Tuning a nanobody against a Pedobacter discoidin domain-containing protein

The surface this nanobody covers is a patch of beta strands and adjoining loops on a discoidin domain-containing protein from Pedobacter. It mixes charged side chains with small residues that leave the backbone accessible. All structures and binding effects described here are computed predictions, not measurements.

Target sequence: MALYASPFSANNLAKGAKIKASNIRGKNFSVNNILDNNKETYWATTDNIHTAGLEIDLGTAKTFDIISLQEYIPLGQRIEEFNVEVFENNAWKKVYSGESIGAKSLIMLDKPLTAQKLRLNITKSPVCITLSEFGVYKKSL

Starting nanobody: QVQLVESGGALVQPGGSLRLSCAASGFTIRNTFIRWYRQAPGKEREWVAGMDADGDDTSYEDSVKGRFTISRDDARNTVYLQMNSLKPEDTAVYYCNVFYNRDYWGQGTQVTVSS

Co-folded model of the target and the binder:
């Protein structure tokens, strides 16, 4: 029984990815917290770091057209500028720029992308950065 | 404020070696992603070598594997590229790149491999 058609697969193609960040507040705020499908865990920077980058290695090239992001909202929405890049043809290519993430941001790409490596660049925030979830998906339709 | 200055580029014969340096100022290179790129005349800038933020994982473009070695000296705030067994096709301007909140680039240093 399918009362609803999902607009995308439930399978997060970033599951199991290796993620490294330019700053991590401490062991309890690891980058792996953005892949555990748990809103109560999050990656965070130290208090004085208001810009940071994540490099995400999917292990193999994956094809996706949806990027999902969430901040850790109990500490307040704070991201004011970000972009997403993919590694393609021996260079980083920007594929999306945004001004907020908030409780959840679903980025619908015009065309599917095939990439193994991504960057998430947080370029403006008045306070330290938090993220609770990251995912990449392929549309069901 | 953030500045990357490459040095060590030179004219060298095929089979020779060079060590490129990239001195960083305005930030510390500790916990940053470090890359070397190069741009040959008429071509796009392309990635050559990289070191992840934790300093443990290095990677290389296929044509330079076994010949080039990226390294870092956190005490001197400097990144290096040791280039051995140089070939004419390695001729390019070499750029140091650091990523931690966005990409930062040096001005480049010219490497010419010619007999």
């Amino acid at each position: 029984m399918a009362l609803y058609a999902s607009p995308f697969s439930a399978n997060n193609l970033a599951k199991g990815a290796k993620i490294k960040a330019s700053n991590i507040r401490g062991k309890n705020f690891s980058v792996n917290n953005i892949l555990d499908n748990n809103k109560e865990t999050y990656w965070a920077t130290t208090d004085n770091i208001h810009t940071a980058g994540l490099e995400i290695d999917l292990g193999t090239a994956k094809t996706f057209d949806i990027i999902s992001l969430q901040e850790y909202i109990p500490l307040g929405q704070r991201i004011e500028e970000f972009n997403v890049e993919v590694f393609e043809n021996n260079a980083w290519k920007k594929v999306y720029s945004g001004e907020s993430i908030g409780a959840k941001s679903l980025i619908m790409l015009d065309k599917p992308l095939t990439a193994q490596k991504l960057r998430l660049n947080i370029t403006k925030s008045p306070v330290c950065i938090t993220l609770s979830e990251f995912g990449v998906y392929k549309k069901s339709l | 404020q953030v500045q990357l200055v490459e040095s060590g580029g030179a004219l060298v014969q095929p089979g020779g070696s060079l060590r490129l340096s990239c001195a960083a100022s305005g930030f510390t290179i500790r916990n940053t992603f470090i890359r070397w790129y190069r741009q040959a005349p008429g071509k796009e800038r392309e990635w050559v070598a990289g070191m992840d933020a934790d300093g443990d994982d290095t990677s290389y473009e296929d044509s330079v594997k076994g010949r080039f070695t990226i390294s870092r000296d956190d005490a001197r705030n400097t990144v290096y590229l040791q280039m051995n067994s140089l070939k004419p096709e390695d001729t390019a301007v070499y750029y140091c790149n650091v990523f931690y909140n966005r990409d930062y680039w040096g001005q480049g240093t010219q490497v010419t491999v010619s007999s």

Numbering runs sequentially along each chain and follows no antibody scheme. Every substitution is in the binder, and each mutant is built on and compared with the current lead, the best design up to that point.

1. As long as R35L is included, the binder is predicted to fall far short of the starting design. Binder Arg35, in CDR1, forms a salt bridge with target Glu55 while lying near the like-charged target Arg119. Leucine removes both the attraction and the possible repulsion, and no reliable binding pose emerges, suggesting that the attraction matters more.

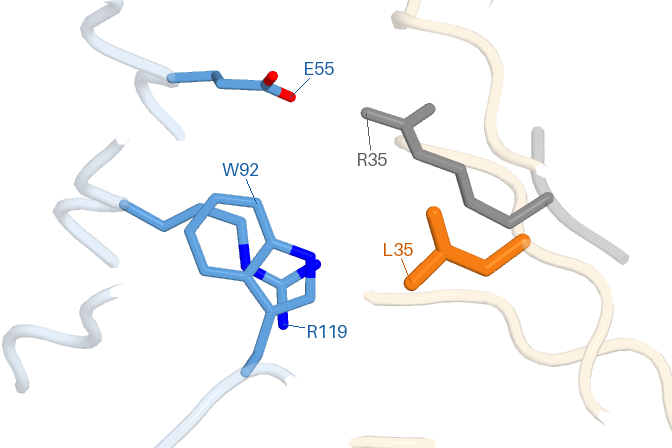
R35L is shown with the old side chain in gray, the new one in orange, and target Glu55, Trp92 and Arg119 in blue. The close-ups each come from a single predicted structure, whose polar contacts are dashed; the text counts only contacts that most of the models share.

2. With R30I+Y100G, predicted binding heads sharply downward. Binder Arg30 in CDR1 has no steady target contact, while Tyr100 in CDR3 hydrogen bonds through its backbone to target Ser22 and Gly53. The mutant cannot be placed with confidence. Glycine may loosen CDR3, but the effects of the two substitutions cannot be separated.

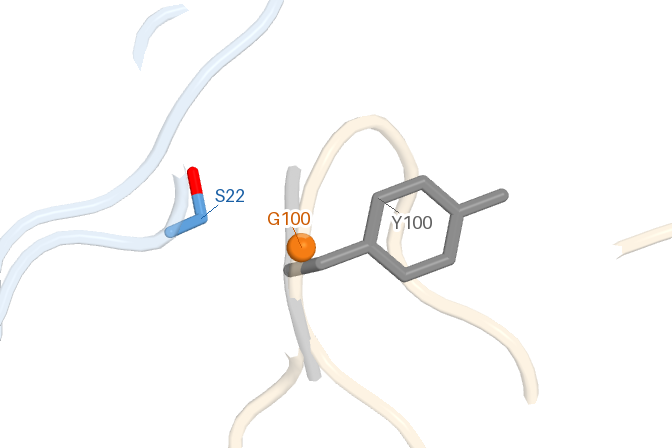
The Y100G substitution appears beside target Ser22.

3. For R35N, the computed result is a large loss relative to the current lead. Asparagine is polar but short and neutral, so it probably cannot replace arginine's salt bridge to target Glu55. No convincing complex forms.

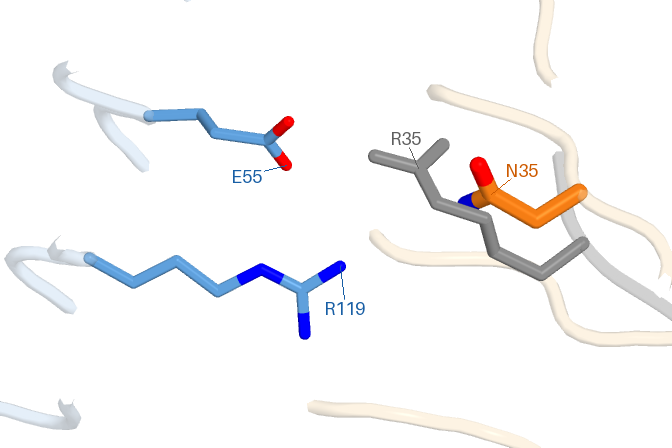
R35N is drawn with target Glu55 and Arg119.

4. With Y100A included, the binder is expected to outbind the current lead. Ala100 keeps the backbone hydrogen bond to target Gly53 and gives up the one to Ser22. Binder Asn31 gains a hydrogen bond to target Asn23, and binder Ala53 settles against Ser22. Meanwhile, binder Phe33 leaves target Glu55, and framework Trp47 loses its packing with target Phe87 and its backbone bond to Asn90. Removing the bulky ring may let the binder reseat itself. Y100A is carried forward.

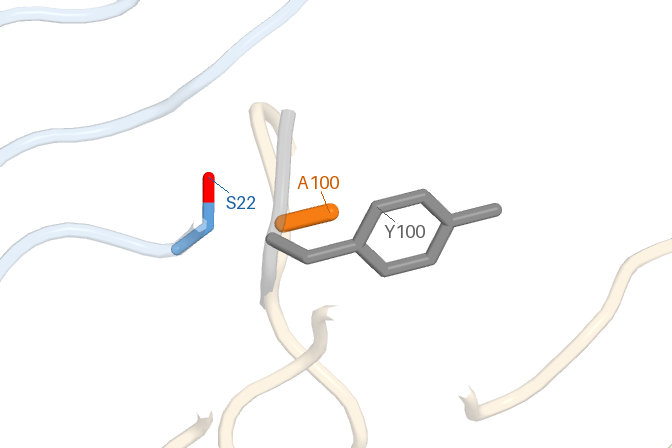
Y100A is shown next to target Ser22.

5. F99L sends predicted binding steeply down. Binder Phe99, in CDR3, lies across target Gly53, Glu55, Arg119 and Asn121, whereas the leucine mutant has no dependable pose. A flat ring plausibly covers this strand surface better than a branched side chain.

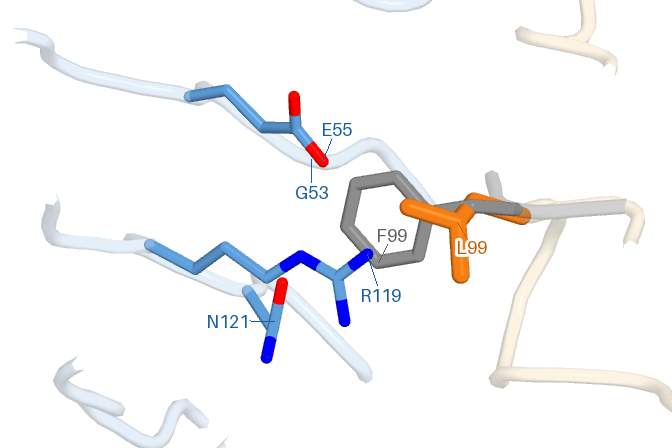
F99L is laid onto the earlier design's pose, with target Gly53, Glu55, Arg119 and Asn121.

6. The modelled result for D54F is a large loss in binding. Binder Asp54, in CDR2, pairs with target Lys20 in the starting design but has no steady contact in the current lead. The contacts therefore do not explain why the mutant fails to dock convincingly.

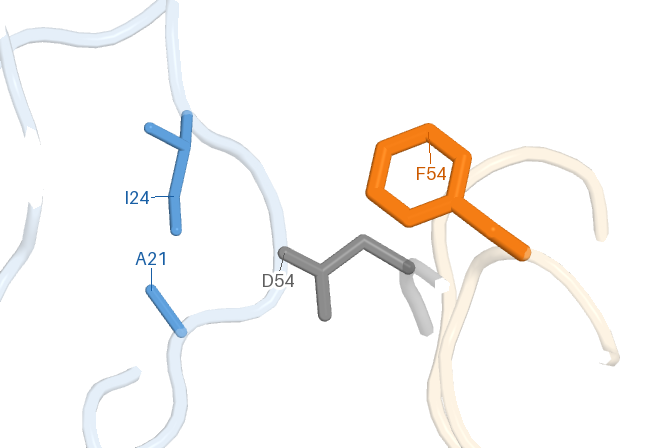
D54F is overlaid on the earlier pose, near target Ala21 and Ile24.

7. As long as it carries D103E, the binder is predicted to underperform the current lead badly. Binder Asp103, in CDR3, makes a salt bridge with target Arg119. Glutamate preserves the charge yet yields no trustworthy pose, so the reach of the carboxylate seems to matter.

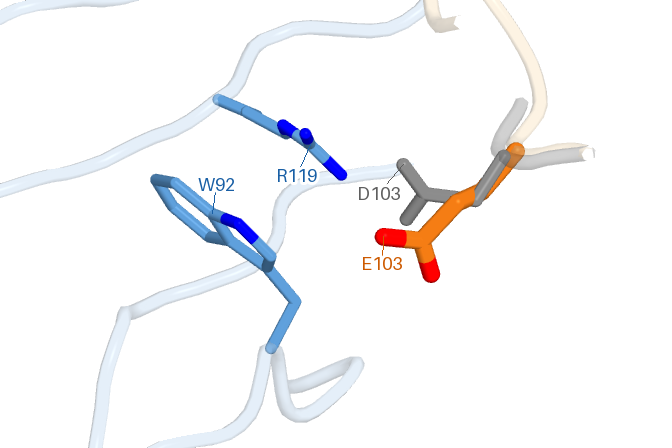
D103E is placed on the earlier pose, with target Trp92 and Arg119.

8. For F99N, the predicted direction is strongly downward. Asparagine only grazes target Glu55, Arg119 and Asn121, and the ring's contact with Gly53 is gone. Binder Phe33 regains target Glu55, but binder Asp52 stops packing against Lys20. A small amide apparently leaves too much of this surface uncovered.

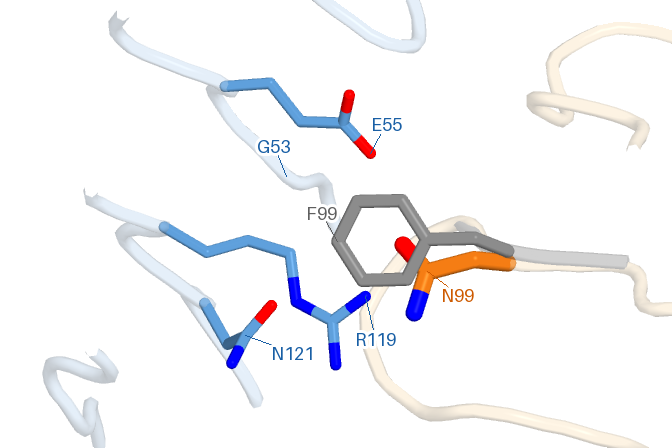
F99N is shown among target Gly53, Glu55, Arg119 and Asn121.

9. R35L, now examined on the Y100A background, gives a large predicted loss. The salt bridge to target Glu55 disappears and the pose again becomes uncertain. Reseating the binder does not seem to reduce its need for Arg35.

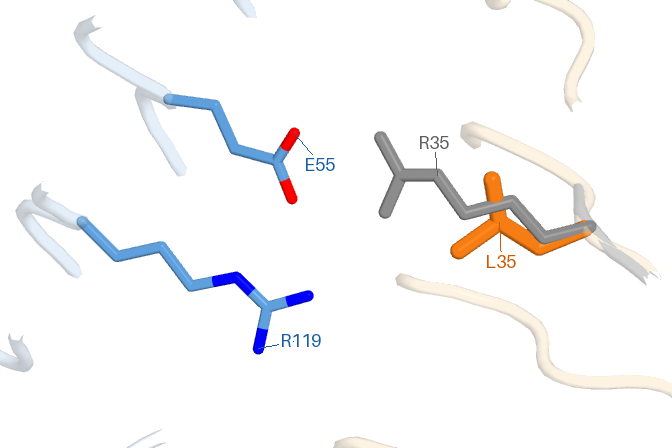
R35L is superimposed on the earlier pose, beside target Glu55 and Arg119.

10. With F33V, the binder is expected to bind far less well than the current lead. Binder Phe33, in CDR1, rests on target Lys20, Ala21 and Ser22. Valine is hydrophobic too but may be too short to reach this stretch, and no clear binding mode results.

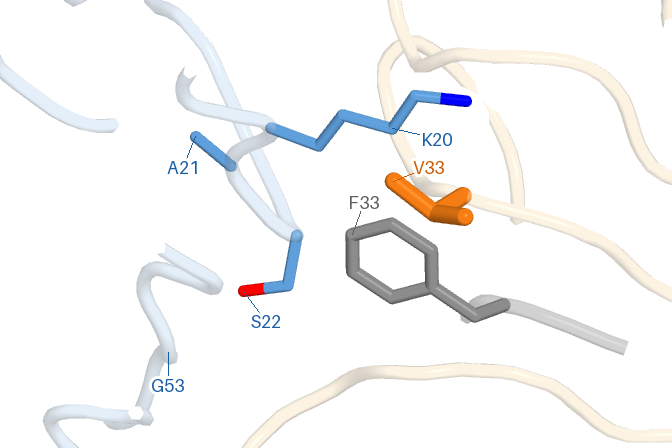
F33V appears with target Lys20, Ala21, Ser22 and Gly53.

11. D52G moves computed binding sharply downward. Binder Asp52, in CDR2, both packs against target Lys20 and forms a salt bridge with it. Glycine can do neither and adds flexibility, any of which could explain the lack of a settled pose.

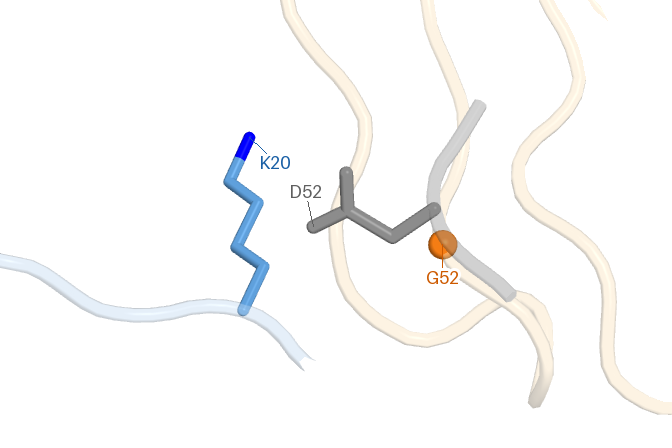
D52G is drawn beside target Lys20.

12. For F99V, the prediction is a large loss against the current lead. The ring that covers target Gly53, Glu55, Arg119 and Asn121 is removed, and no reliable pose remains. As with leucine, hydrophobicity alone appears insufficient here.

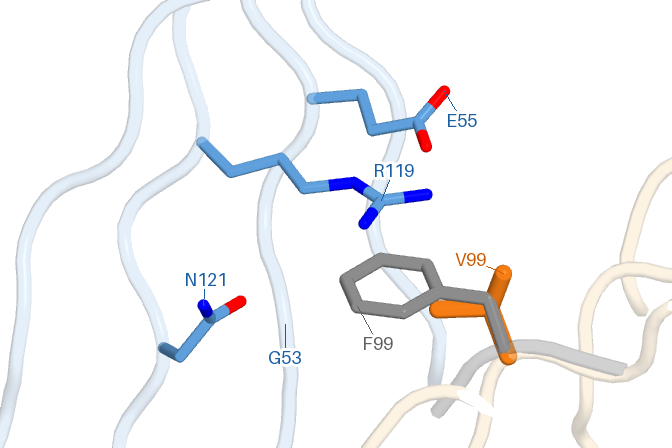
F99V is laid onto the earlier pose, with target Gly53, Glu55, Arg119 and Asn121.

13. With F33L in place, the binder is predicted to outbind the current lead. Leu33 keeps the packing on target Ala21 and Ser22, drops Lys20, and adds a backbone-to-backbone hydrogen bond with Ser22. Binder Asn31 now bonds to target Asn23 through its backbone and also hydrogen bonds to the backbone of Ile24. Binder Ala53 loses target Ser22, and Phe99 loses Asn121. Leucine may be long enough to pack yet compact enough to let the backbones approach. F33L is kept.

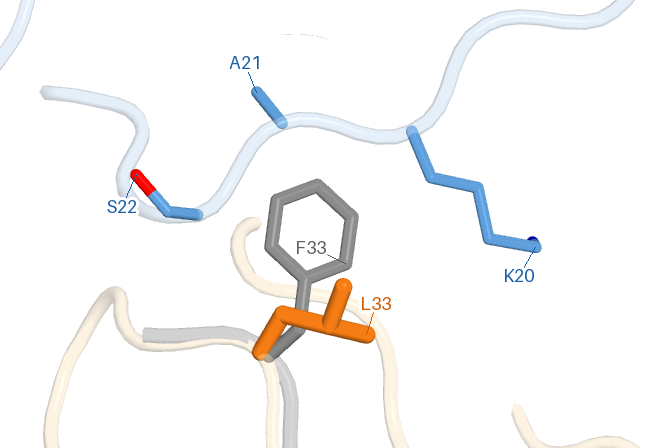
F33L is shown with the old binder laid onto the new pose, near target Lys20, Ala21 and Ser22.

14. For N31A+F99Y, the predicted direction is upward. Binder Ala31, in CDR1, trades asparagine's hydrogen bonds to target Asn23, Ile24 and Arg25, and its contact with Thr46, for packing on Ile49. Tyr99 still covers target Gly53 and Arg119, leaves Leu54 and Glu55, and both packs on and hydrogen bonds to Asn121. The backbone bond with target Ser22 passes from binder Leu33 to Thr32, Leu33 reaches Lys20, and binder Ala53 shifts from target Asn23 and Ile24 to Ser22. Tyrosine's polar tip and alanine's nonpolar contact could each help, but neither is tested alone. Both join the current lead.

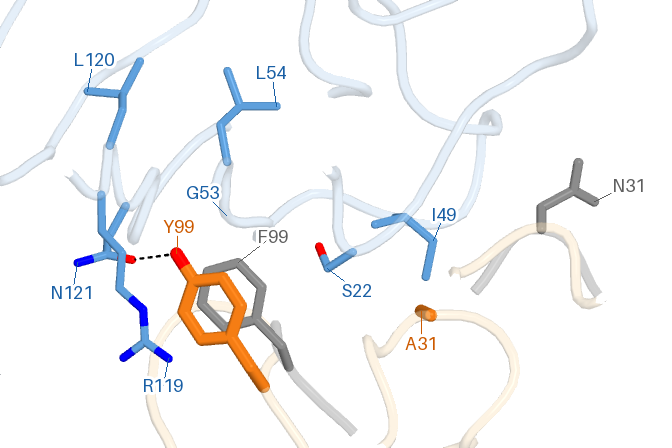
N31A+F99Y is shown with target Ser22, Ile49, Gly53, Leu54, Arg119, Leu120 and Asn121.

15. The computed result for D103S is a loss in binding relative to the current lead. Serine replaces the salt bridge to target Arg119 with a hydrogen bond, probably a weaker way to hold a charged group. A new bond from binder Tyr99 to the backbone of target Leu54 does not make up the difference.

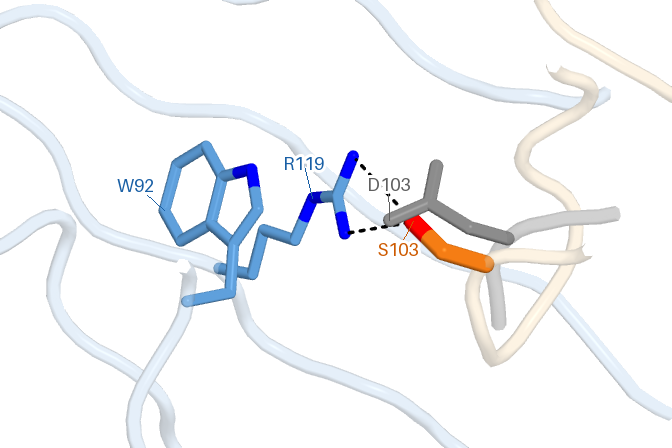
D103S appears beside target Trp92 and Arg119.

16. With L33I included, the binder is expected to track the current lead closely. Isoleucine touches target Lys20 and Ala21 just as leucine does, suggesting that size matters more here than where the side chain branches. Leu33 stays.

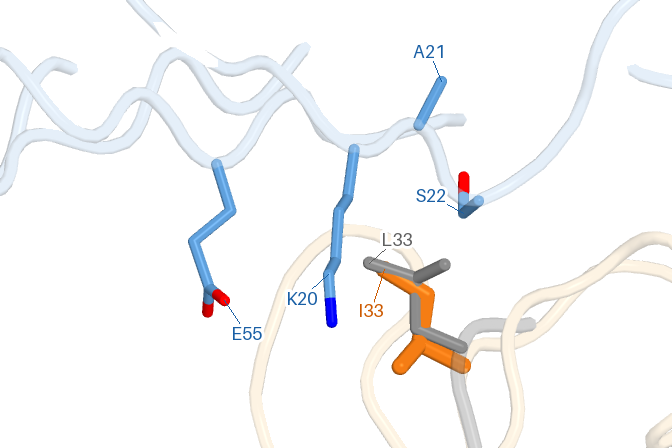
L33I is drawn with target Lys20, Ala21, Ser22 and Glu55.

17. L33F takes predicted binding far downward. The ring contacts target Ser22 as well as Lys20 and Ala21, and binder Asn101 gains a hydrogen bond to target Thr51. However, binder Ala31 loses target Ile49, and Thr32 loses its backbone bond with Ser22. The larger side chain probably props CDR1 away from the surface.

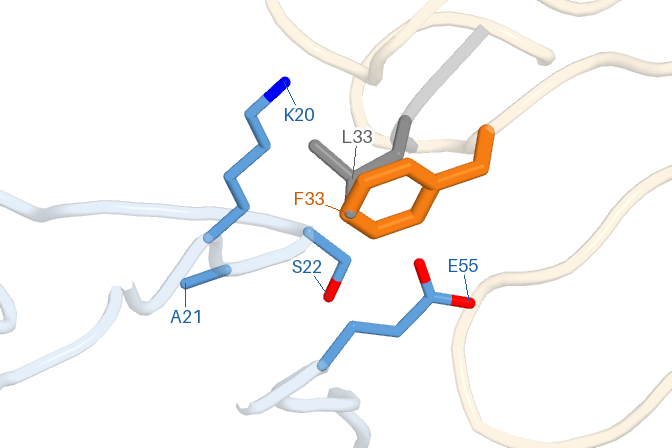
L33F is shown with target Lys20, Ala21, Ser22 and Glu55.

The best design overall is mutant 14, which carries N31A+F33L+F99Y+Y100A. It is predicted to bind far better than the starting nanobody, with a confidently modelled interface.

Final sequence: QVQLVESGGALVQPGGSLRLSCAASGFTIRATLIRWYRQAPGKEREWVAGMDADGDDTSYEDSVKGRFTISRDDARNTVYLQMNSLKPEDTAVYYCNVYANRDYWGQGTQVTVSS

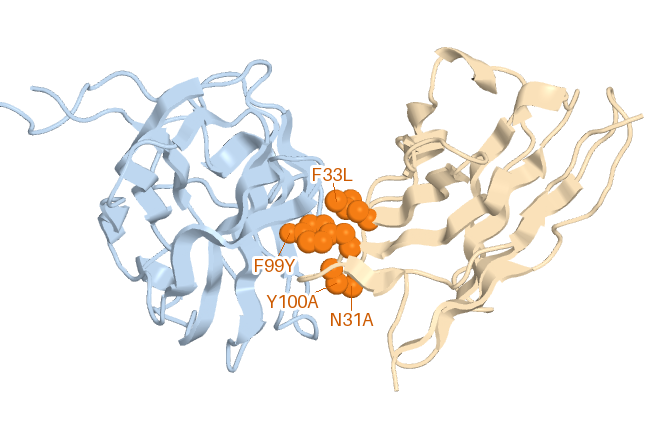
The whole final complex has the target in pale blue, the binder in pale orange, and the side chains changed from the start as orange spheres.

For this target, the predictions favor well-placed charge partners: binder Arg35 for target Glu55, Asp52 for Lys20, and Asp103 for Arg119. They also favor an aromatic ring at binder position 99 over target Gly53 and Arg119, and leucine or isoleucine at position 33 against target Lys20 and Ala21. Alanine suits position 100, where the backbone bonds to target Gly53, while alanine at 31 is supported only together with Tyr99.

The predictions argue against removing those charges, lengthening Asp103 to glutamate, or replacing the ring at 99 with a smaller side chain. They also disfavor phenylalanine at 54 and the R30I+Y100G pair. At position 33, valine appears too small and phenylalanine too large, so the preferred side chain is a medium-sized hydrophobic one that leaves the CDR1 backbone room to meet target Ser22.